# Nanobody variants against succinate dehydrogenase assembly factor 2

The target is succinate dehydrogenase assembly factor 2 from *Orientia tsutsugamushi*.

Target sequence: MIYRATYRGCKESDLLLSKFLSKHLEFLSDKELLDFALILDCDDKDVYEWTTNKKPSPKHLNKKLISMLKSIEQL

Starting nanobody, numbered sequentially rather than by an antibody scheme: EVQLVESGGGLVQPGRSLTLSCAASGFPIIHNFMGWYRQAPGKQRELVAAIYSHRPASADSVKGRFTISRDNAKNSIYLQMNSLRPEDTALYYCAAYVFGGYRAYWGQGTQVTVSS

Folding the sequences together gives this model.
């Protein structure tokens, strides 16, 4: 209960991530789907800031996936 | 309350098979990203398989040997582990990313030991 009330995440980030999966799921390689899990594990605020070009994404994250997320965000 | 409970671990000989189970409660698994991680002593946690909707995926390190599956009626995921090797020895964790909720949930893990 306490954790549910404390952390709701950024609603835009949750929608972006779920929309990404719904649109690209069948086209992702196994490696890309697993690399997406690393993005899911990141802070929602950070994901929002990467995909809206407020700061660069970390080097260890899959750059193709970040670019695809930016394309969905611009819709 | 969200809970993930792993089971099915044990001691097995190399070349044998095990099936791990993860029962989820507090959320439906059907629309959430679910995965199996493992961690050997002194090593970083490794994602070995994941499933979202109808799409399973396995890491290259276990490709062809490990298969994740989902049973929506039992609200559970499974990891079929074939051709087990000593290097597969680890604690195996079930994990979920639940959209619209907390970011990640983890089970307590189930030990798999592959030894002669």

All structures and outcomes below are computed predictions, plausible but untested by experiment.

## Trial 1: R103→K

In the nanobody's CDR3, R103 forms a salt bridge with target D44, lies against target L40 and hydrogen-bonds to its backbone. With lysine here, predicted affinity is essentially unchanged, and the starting design remains the incumbent. K103 holds no steady contact, suggesting that the arginine's interactions bring little net benefit.

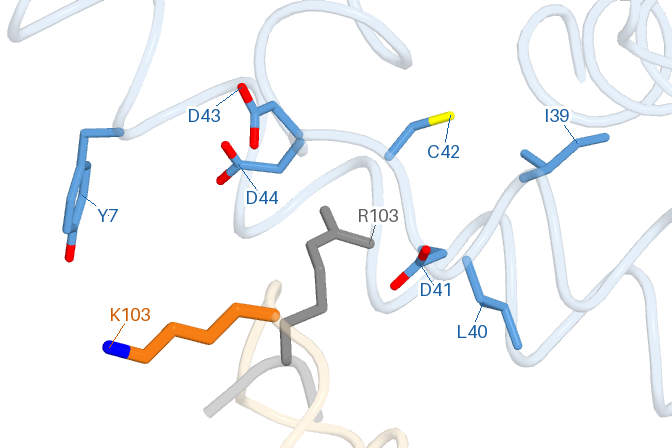
R103→K near target L40 and D44, with the old side chain gray, the new one orange and target residues blue. Only one of the repeated predictions is pictured each time, with dashes for its possible hydrogen bonds; the text counts only contacts that most of the models share.

## Trial 2: P56→A and A104→Q

P56 in CDR2 grazes target D30, while A104 in CDR3 has no steady partner. Predicted affinity rises, and both substitutions are carried forward. Q104 hydrogen-bonds to target D41, binder H54 engages target L25 and E26, and binder F33 reaches target L21, although some contacts with target D30 and L33 lapse. The new amide, a freer CDR2 backbone or both could be responsible.

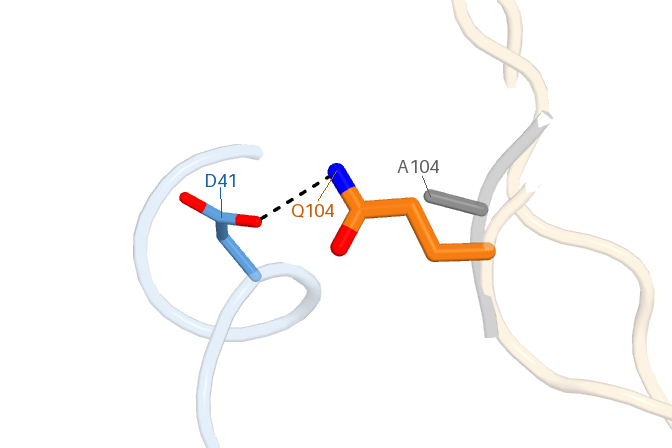
A104→Q beside target D41.

## Trial 3: I29→V

I29 in CDR1 makes no lasting contact with the target. Shortening it to valine leaves predicted affinity about level, so the incumbent stays. Valine is equally unengaged, which probably explains the indifference.

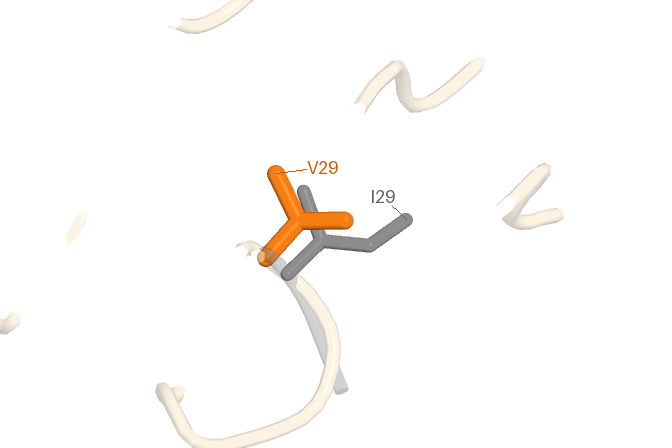
I29→V, with no target residue near enough to draw.

## Trial 4: F33→M and Y52→W

F33 in CDR1 rests on target L21, L33, A37 and L40, and Y52 in CDR2 on target L21 and L25. Predicted affinity falls with the pair. W52 keeps the tyrosine's partners, but M33 loses target L21. A flexible methionine may fill this hydrophobic surface less well than a ring, though the bulkier tryptophan could also contribute.

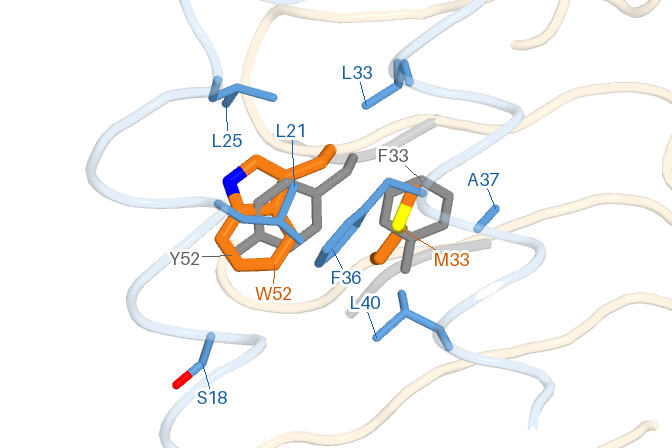
F33→M and Y52→W among target L21, L25, L33, A37 and L40.

## Trial 5: R55→N

R55 in CDR2 hydrogen-bonds to the backbone of target L25 and L28, leans on that L25 and pairs with target D30. On substitution with asparagine, predicted affinity falls sharply. N55 still bonds to target L25 and touches target L33, but the salt bridge and the other backbone bond disappear. Binder H54 and F99 also lose some packing. Arginine's reach and charge both seem important here.

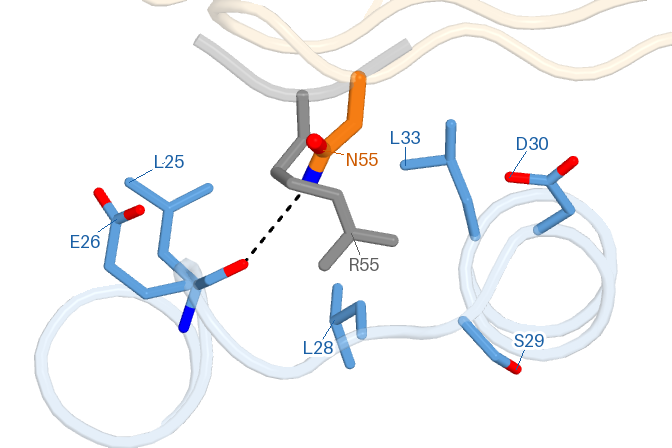
R55→N near target L25, L28, D30 and L33.

## Trial 6: R55→S and F99→I

This trial replaces R55, the partner of target L25, L28 and D30, and CDR3's F99, which covers target L17, S18, L21 and L40. Predicted affinity falls steeply, and the variant cannot be placed reliably on the target. Losing the arginine may suffice, given trial 5, so the isoleucine's effect is unknown.

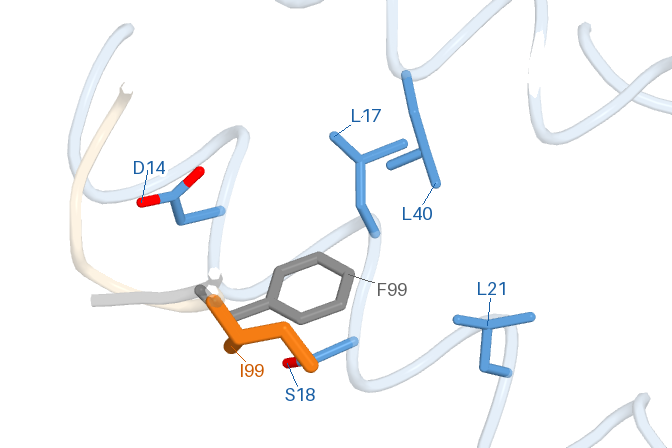
F99→I overlaid on the earlier design's pose, near target L17, S18, L21 and L40.

## Trial 7: R103→Y and Q104→N

In the incumbent's CDR3, R103 engages target D44 and the backbone of target C42, while Q104 bonds to target D41. Predicted affinity hardly moves, and neither substitution is kept. Y103 lies against target A5, T6 and Y7, and N104 bonds to target T6, R8 and L40. Binder Y102 and Y105 also reach the target's N-terminal segment. The new contacts apparently only offset those given up.

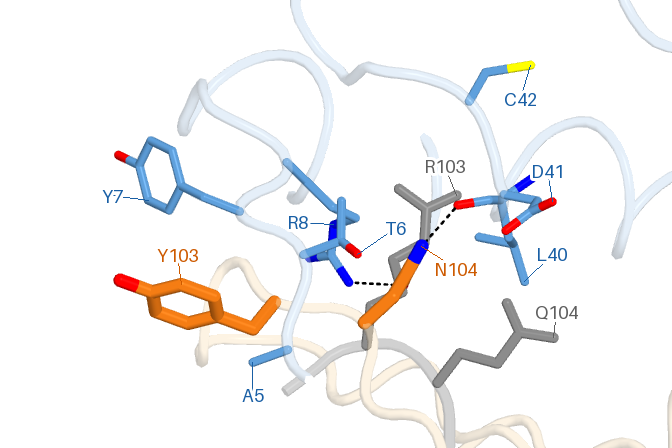
R103→Y and Q104→N with target A5 to R8 and L40 to C42.

## Trial 8: F33→L, F99→L, G100→D and R103→Y

Binder F33 and F99 share target L21 and L40, the backbone of CDR3's G100 bonds to target D14, and R103 pairs with target D44. A large fall in predicted affinity follows. The nanobody shifts, both leucines cover less of the target, and D100 loses the backbone bond, while Y103 meets target A5 and T6. Poorer packing and an acid near target D14 are plausible causes that cannot be separated.

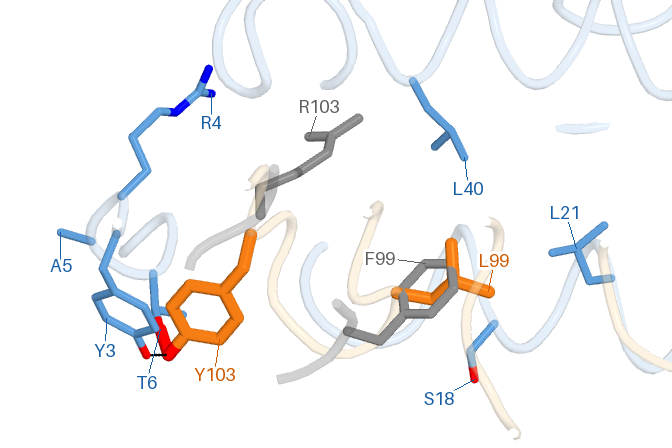
R103→Y and F99→L with target A5, T6, L21 and L40.

## Trial 9: A50→F, R55→K, S58→F and F99→V

In CDR2, A50 brushes target L33 and L34, S58 brushes the latter, and R55 pairs with target D30. In CDR3, F99 covers target L17 and L21. Predicted affinity falls far below the incumbent's, and no dependable complex emerges. Crowding by the new rings or loss of the original contacts could explain this.

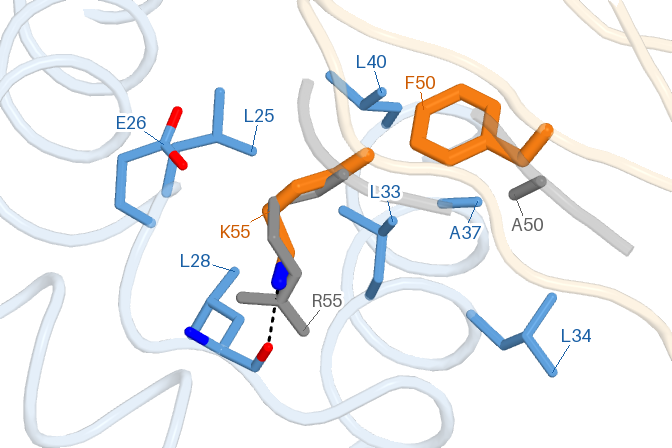
R55→K and A50→F near target L25, L28, L33 and L34.

## Trial 10: A57→Y

A57 in CDR2 sits against target D30 and L34. Tyrosine alone makes predicted affinity fall heavily. The binding arrangement becomes uncertain, probably because a space suited to a methyl group cannot take an aromatic ring.

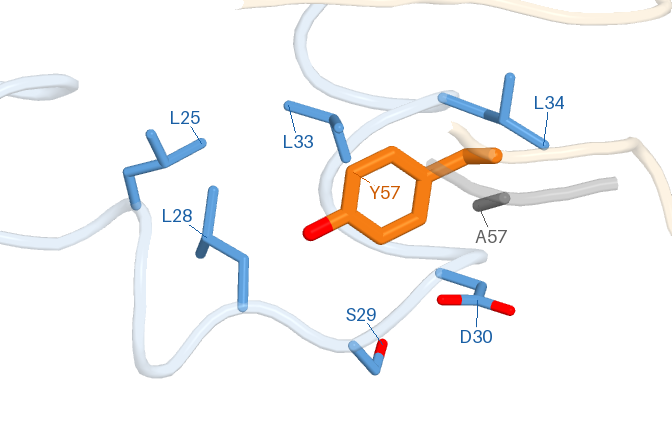
A57→Y near target D30, L33 and L34.

## Trial 11: A50→K, S53→F, A57→V and G100→E

Within CDR2, A50 skims target L33 and L34, S53 skims target L25, and A57 meets target D30 and L34. Binder G100 bonds to target D14. Predicted affinity falls markedly, leaving no trustworthy geometry. Possible reasons include a charge beside leucines, crowding at position 57 and repulsion from target D14.

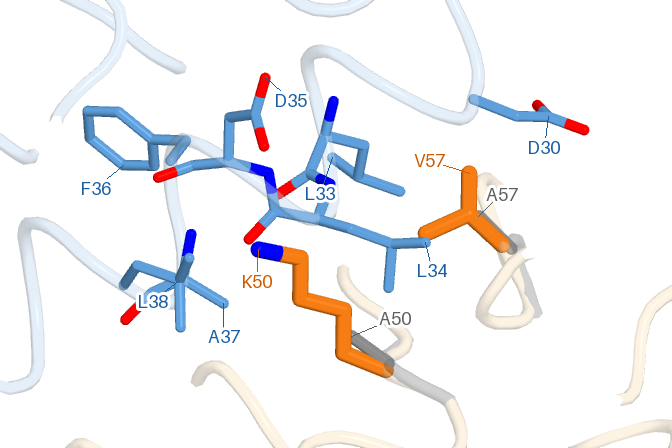
A50→K and A57→V overlaid on the earlier design's pose, near target D30, L33 and L34.

## Trial 12: I29→V, Y97→K, Y102→G and R103→Q

In CDR3, Y97 touches target L40, and R103 engages target C42 and D44. Binder I29 and Y102 lack steady partners. Predicted affinity rises, making this variant the incumbent. K97 retains target L40 and forms salt bridges with target D14 and D44, which G102 only grazes. V29 and Q103 hold no steady contact. Smaller neighbours may give position 97 access to these acids, but no single substitution can be credited.

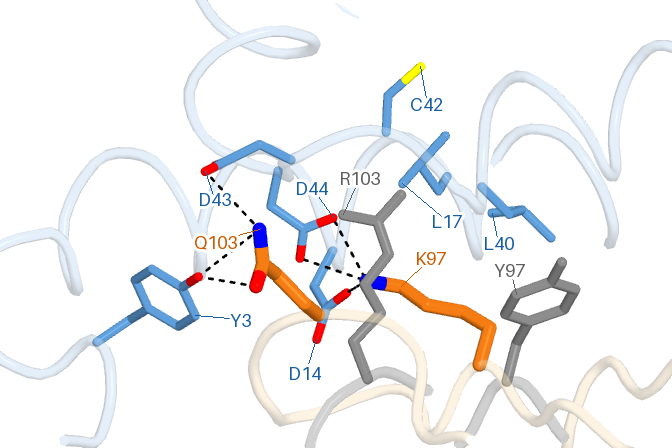
R103→Q and Y97→K with target D14, L40 and D44.

## Trial 13: K97→Y

Binder K97, which bridges target D14 and D44 and touches target L40, returns to tyrosine. Predicted affinity rises, and the substitution is kept. Y97 now hydrogen-bonds to both acids and lies against target L17, L40 and D44. Binder F33 gains target F36, while F99 loses target L40 and Q104 its bond to target D41. Tyrosine seems to suit this mixed site by offering a ring to the leucines and a hydroxyl to the acids. The previous gain therefore probably came from the substitutions accompanying lysine.

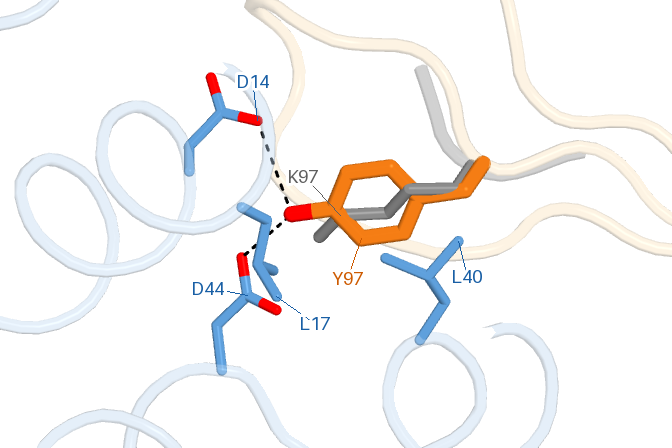
K97→Y among target D14, L17, L40 and D44.

## Trial 14: S53→L and Y97→F

Binder S53 lightly touches target L25, and Y97 bonds to target D14 and D44. With both replaced, predicted affinity falls. L53 settles against target L25, and F97 keeps target L17 and L40 but loses the acids. The added packing apparently cannot make up for the missing hydroxyl.

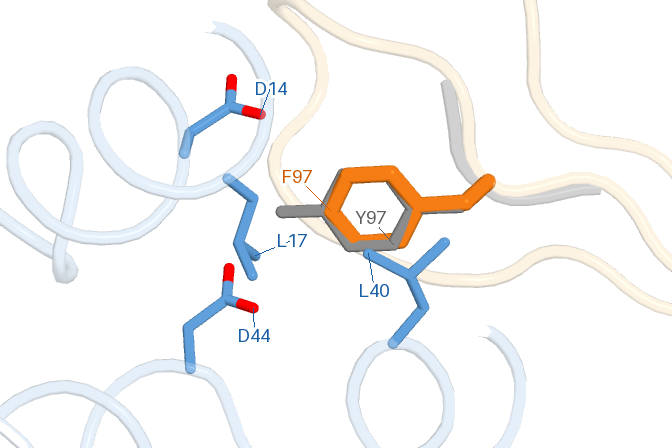
Y97→F with target D14, L17, L40 and D44.

## Trial 15: Y97→F

This substitution removes only the hydroxyl through which binder Y97 engages target D14 and D44. Predicted affinity falls. Because the ring still meets target L17 and L40, the lost hydrogen bonds are the likely cause.

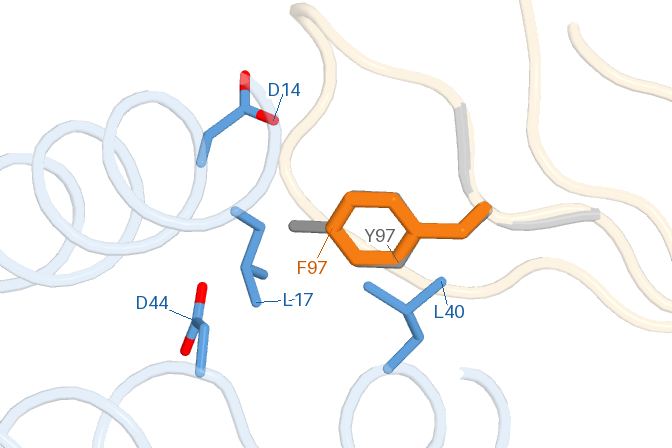
Y97→F alone, beside target D14, L17, L40 and D44.

## Trial 16: A56→P, S58→D, Y97→F and Q104→A

Binder A56 grazes target D30 and L33, S58 target L34, and Q104 target L40 and D41. Y97 bonds to target D14 and D44. The fall in predicted affinity is large. D58 puts a negative charge near target D30, F97 loses its hydrogen bonds, and A104 has no steady partner. Framework L47 also loses target A37 and L38. Repulsion plausibly compounds the cost of removing the hydroxyl.

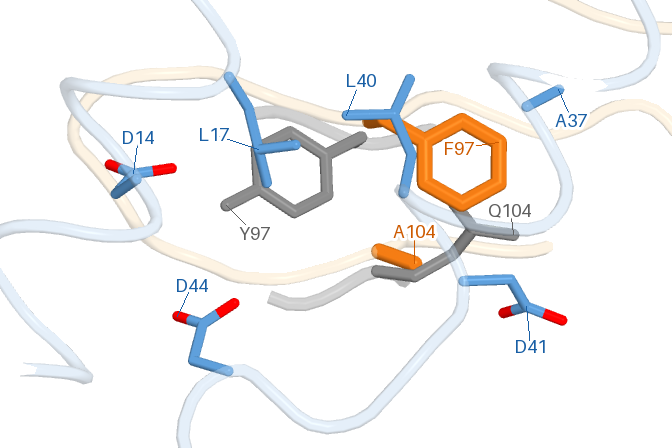
Y97→F and Q104→A near target D14, L40, D41 and D44.

## Trial 17: S58→Y, G101→Y, Q103→R and Q104→R

All the original residues make only glancing contact: S58 with target L34, G101 with target D14, Q103 with target D44, and Q104 with target L40 and D41. Predicted affinity holds roughly steady, and the incumbent stands. R104 pairs with target D41 and bonds to the backbone of target A37, while the other replacements stay peripheral. Binder Y37 also gains target D41, though binder L47 loses target A37. The contacts do not explain the lack of improvement.

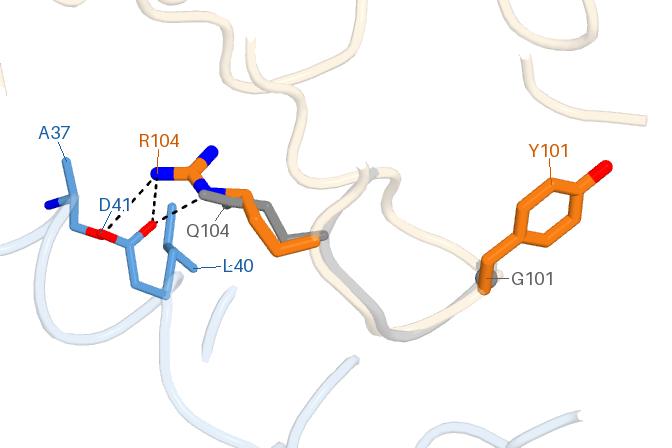
Q104→R and G101→Y with target A37, L40 and D41.

## Trial 18: Y52→N, R55→S, A56→V and G100→Y

Binder Y52 rests on target L21 and L25, R55 holds target L25, L28 and D30, A56 skims target D30 and L33, and G100 bonds to target D14. Predicted affinity falls severely, with no credible placement of the nanobody. This fits every other loss of R55, although the remaining substitutions may add to the damage.

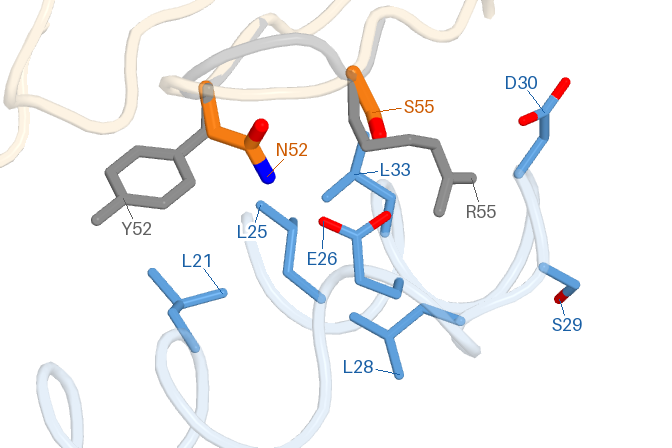
R55→S and Y52→N overlaid on the earlier design's pose, near target L21, L25, L28 and D30.

## The design with I29→V, P56→A, Y102→G, R103→Q and A104→Q

The best design is the incumbent from trial 13, with a confidently modelled interface and predicted affinity far above that of the start.

Final sequence: EVQLVESGGGLVQPGRSLTLSCAASGFPVIHNFMGWYRQAPGKQRELVAAIYSHRAASADSVKGRFTISRDNAKNSIYLQMNSLRPEDTALYYCAAYVFGGGQQYWGQGTQVTVSS

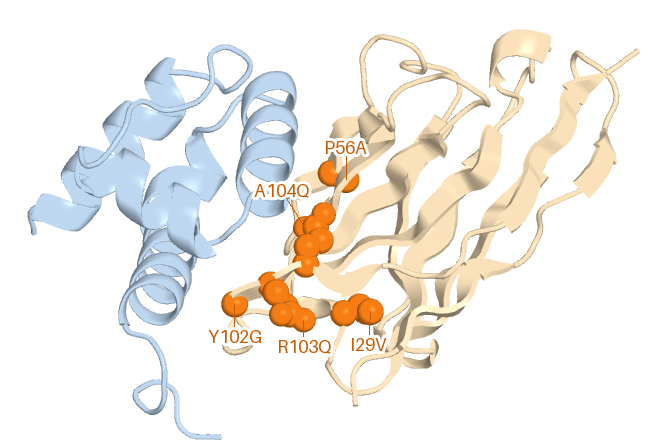
The final complex, with the target pale blue, the nanobody pale orange and side chains differing from the start as orange spheres.

The predictions favor a binder that covers the target's leucine-rich helical surface with aromatic rings and meets the surrounding acids with donors or positive charge. Binder F33, Y52 and F99 supply the rings, supported by framework L47, although none was varied alone. The clearest preferences are arginine at 55, reaching target D30 and nearby backbone, tyrosine at 97, bonding to target D14 and D44, and a small residue at 57. Binder H54 engages target E26, G100 bonds to target D14, and framework R45 and W106 meet target D41.

Alanine at 56, glycine at 102 and glutamine at 103 and 104 are favored in combination, with the last two positions accepting varied side chains. The predictions argue against shortening R55, putting a large ring at 57 or removing the Y97 hydroxyl. Less directly, they disfavor replacing the binder's F33 and F99 with nonaromatic residues, or placing acids at 58 and 100 beside the target's aspartates.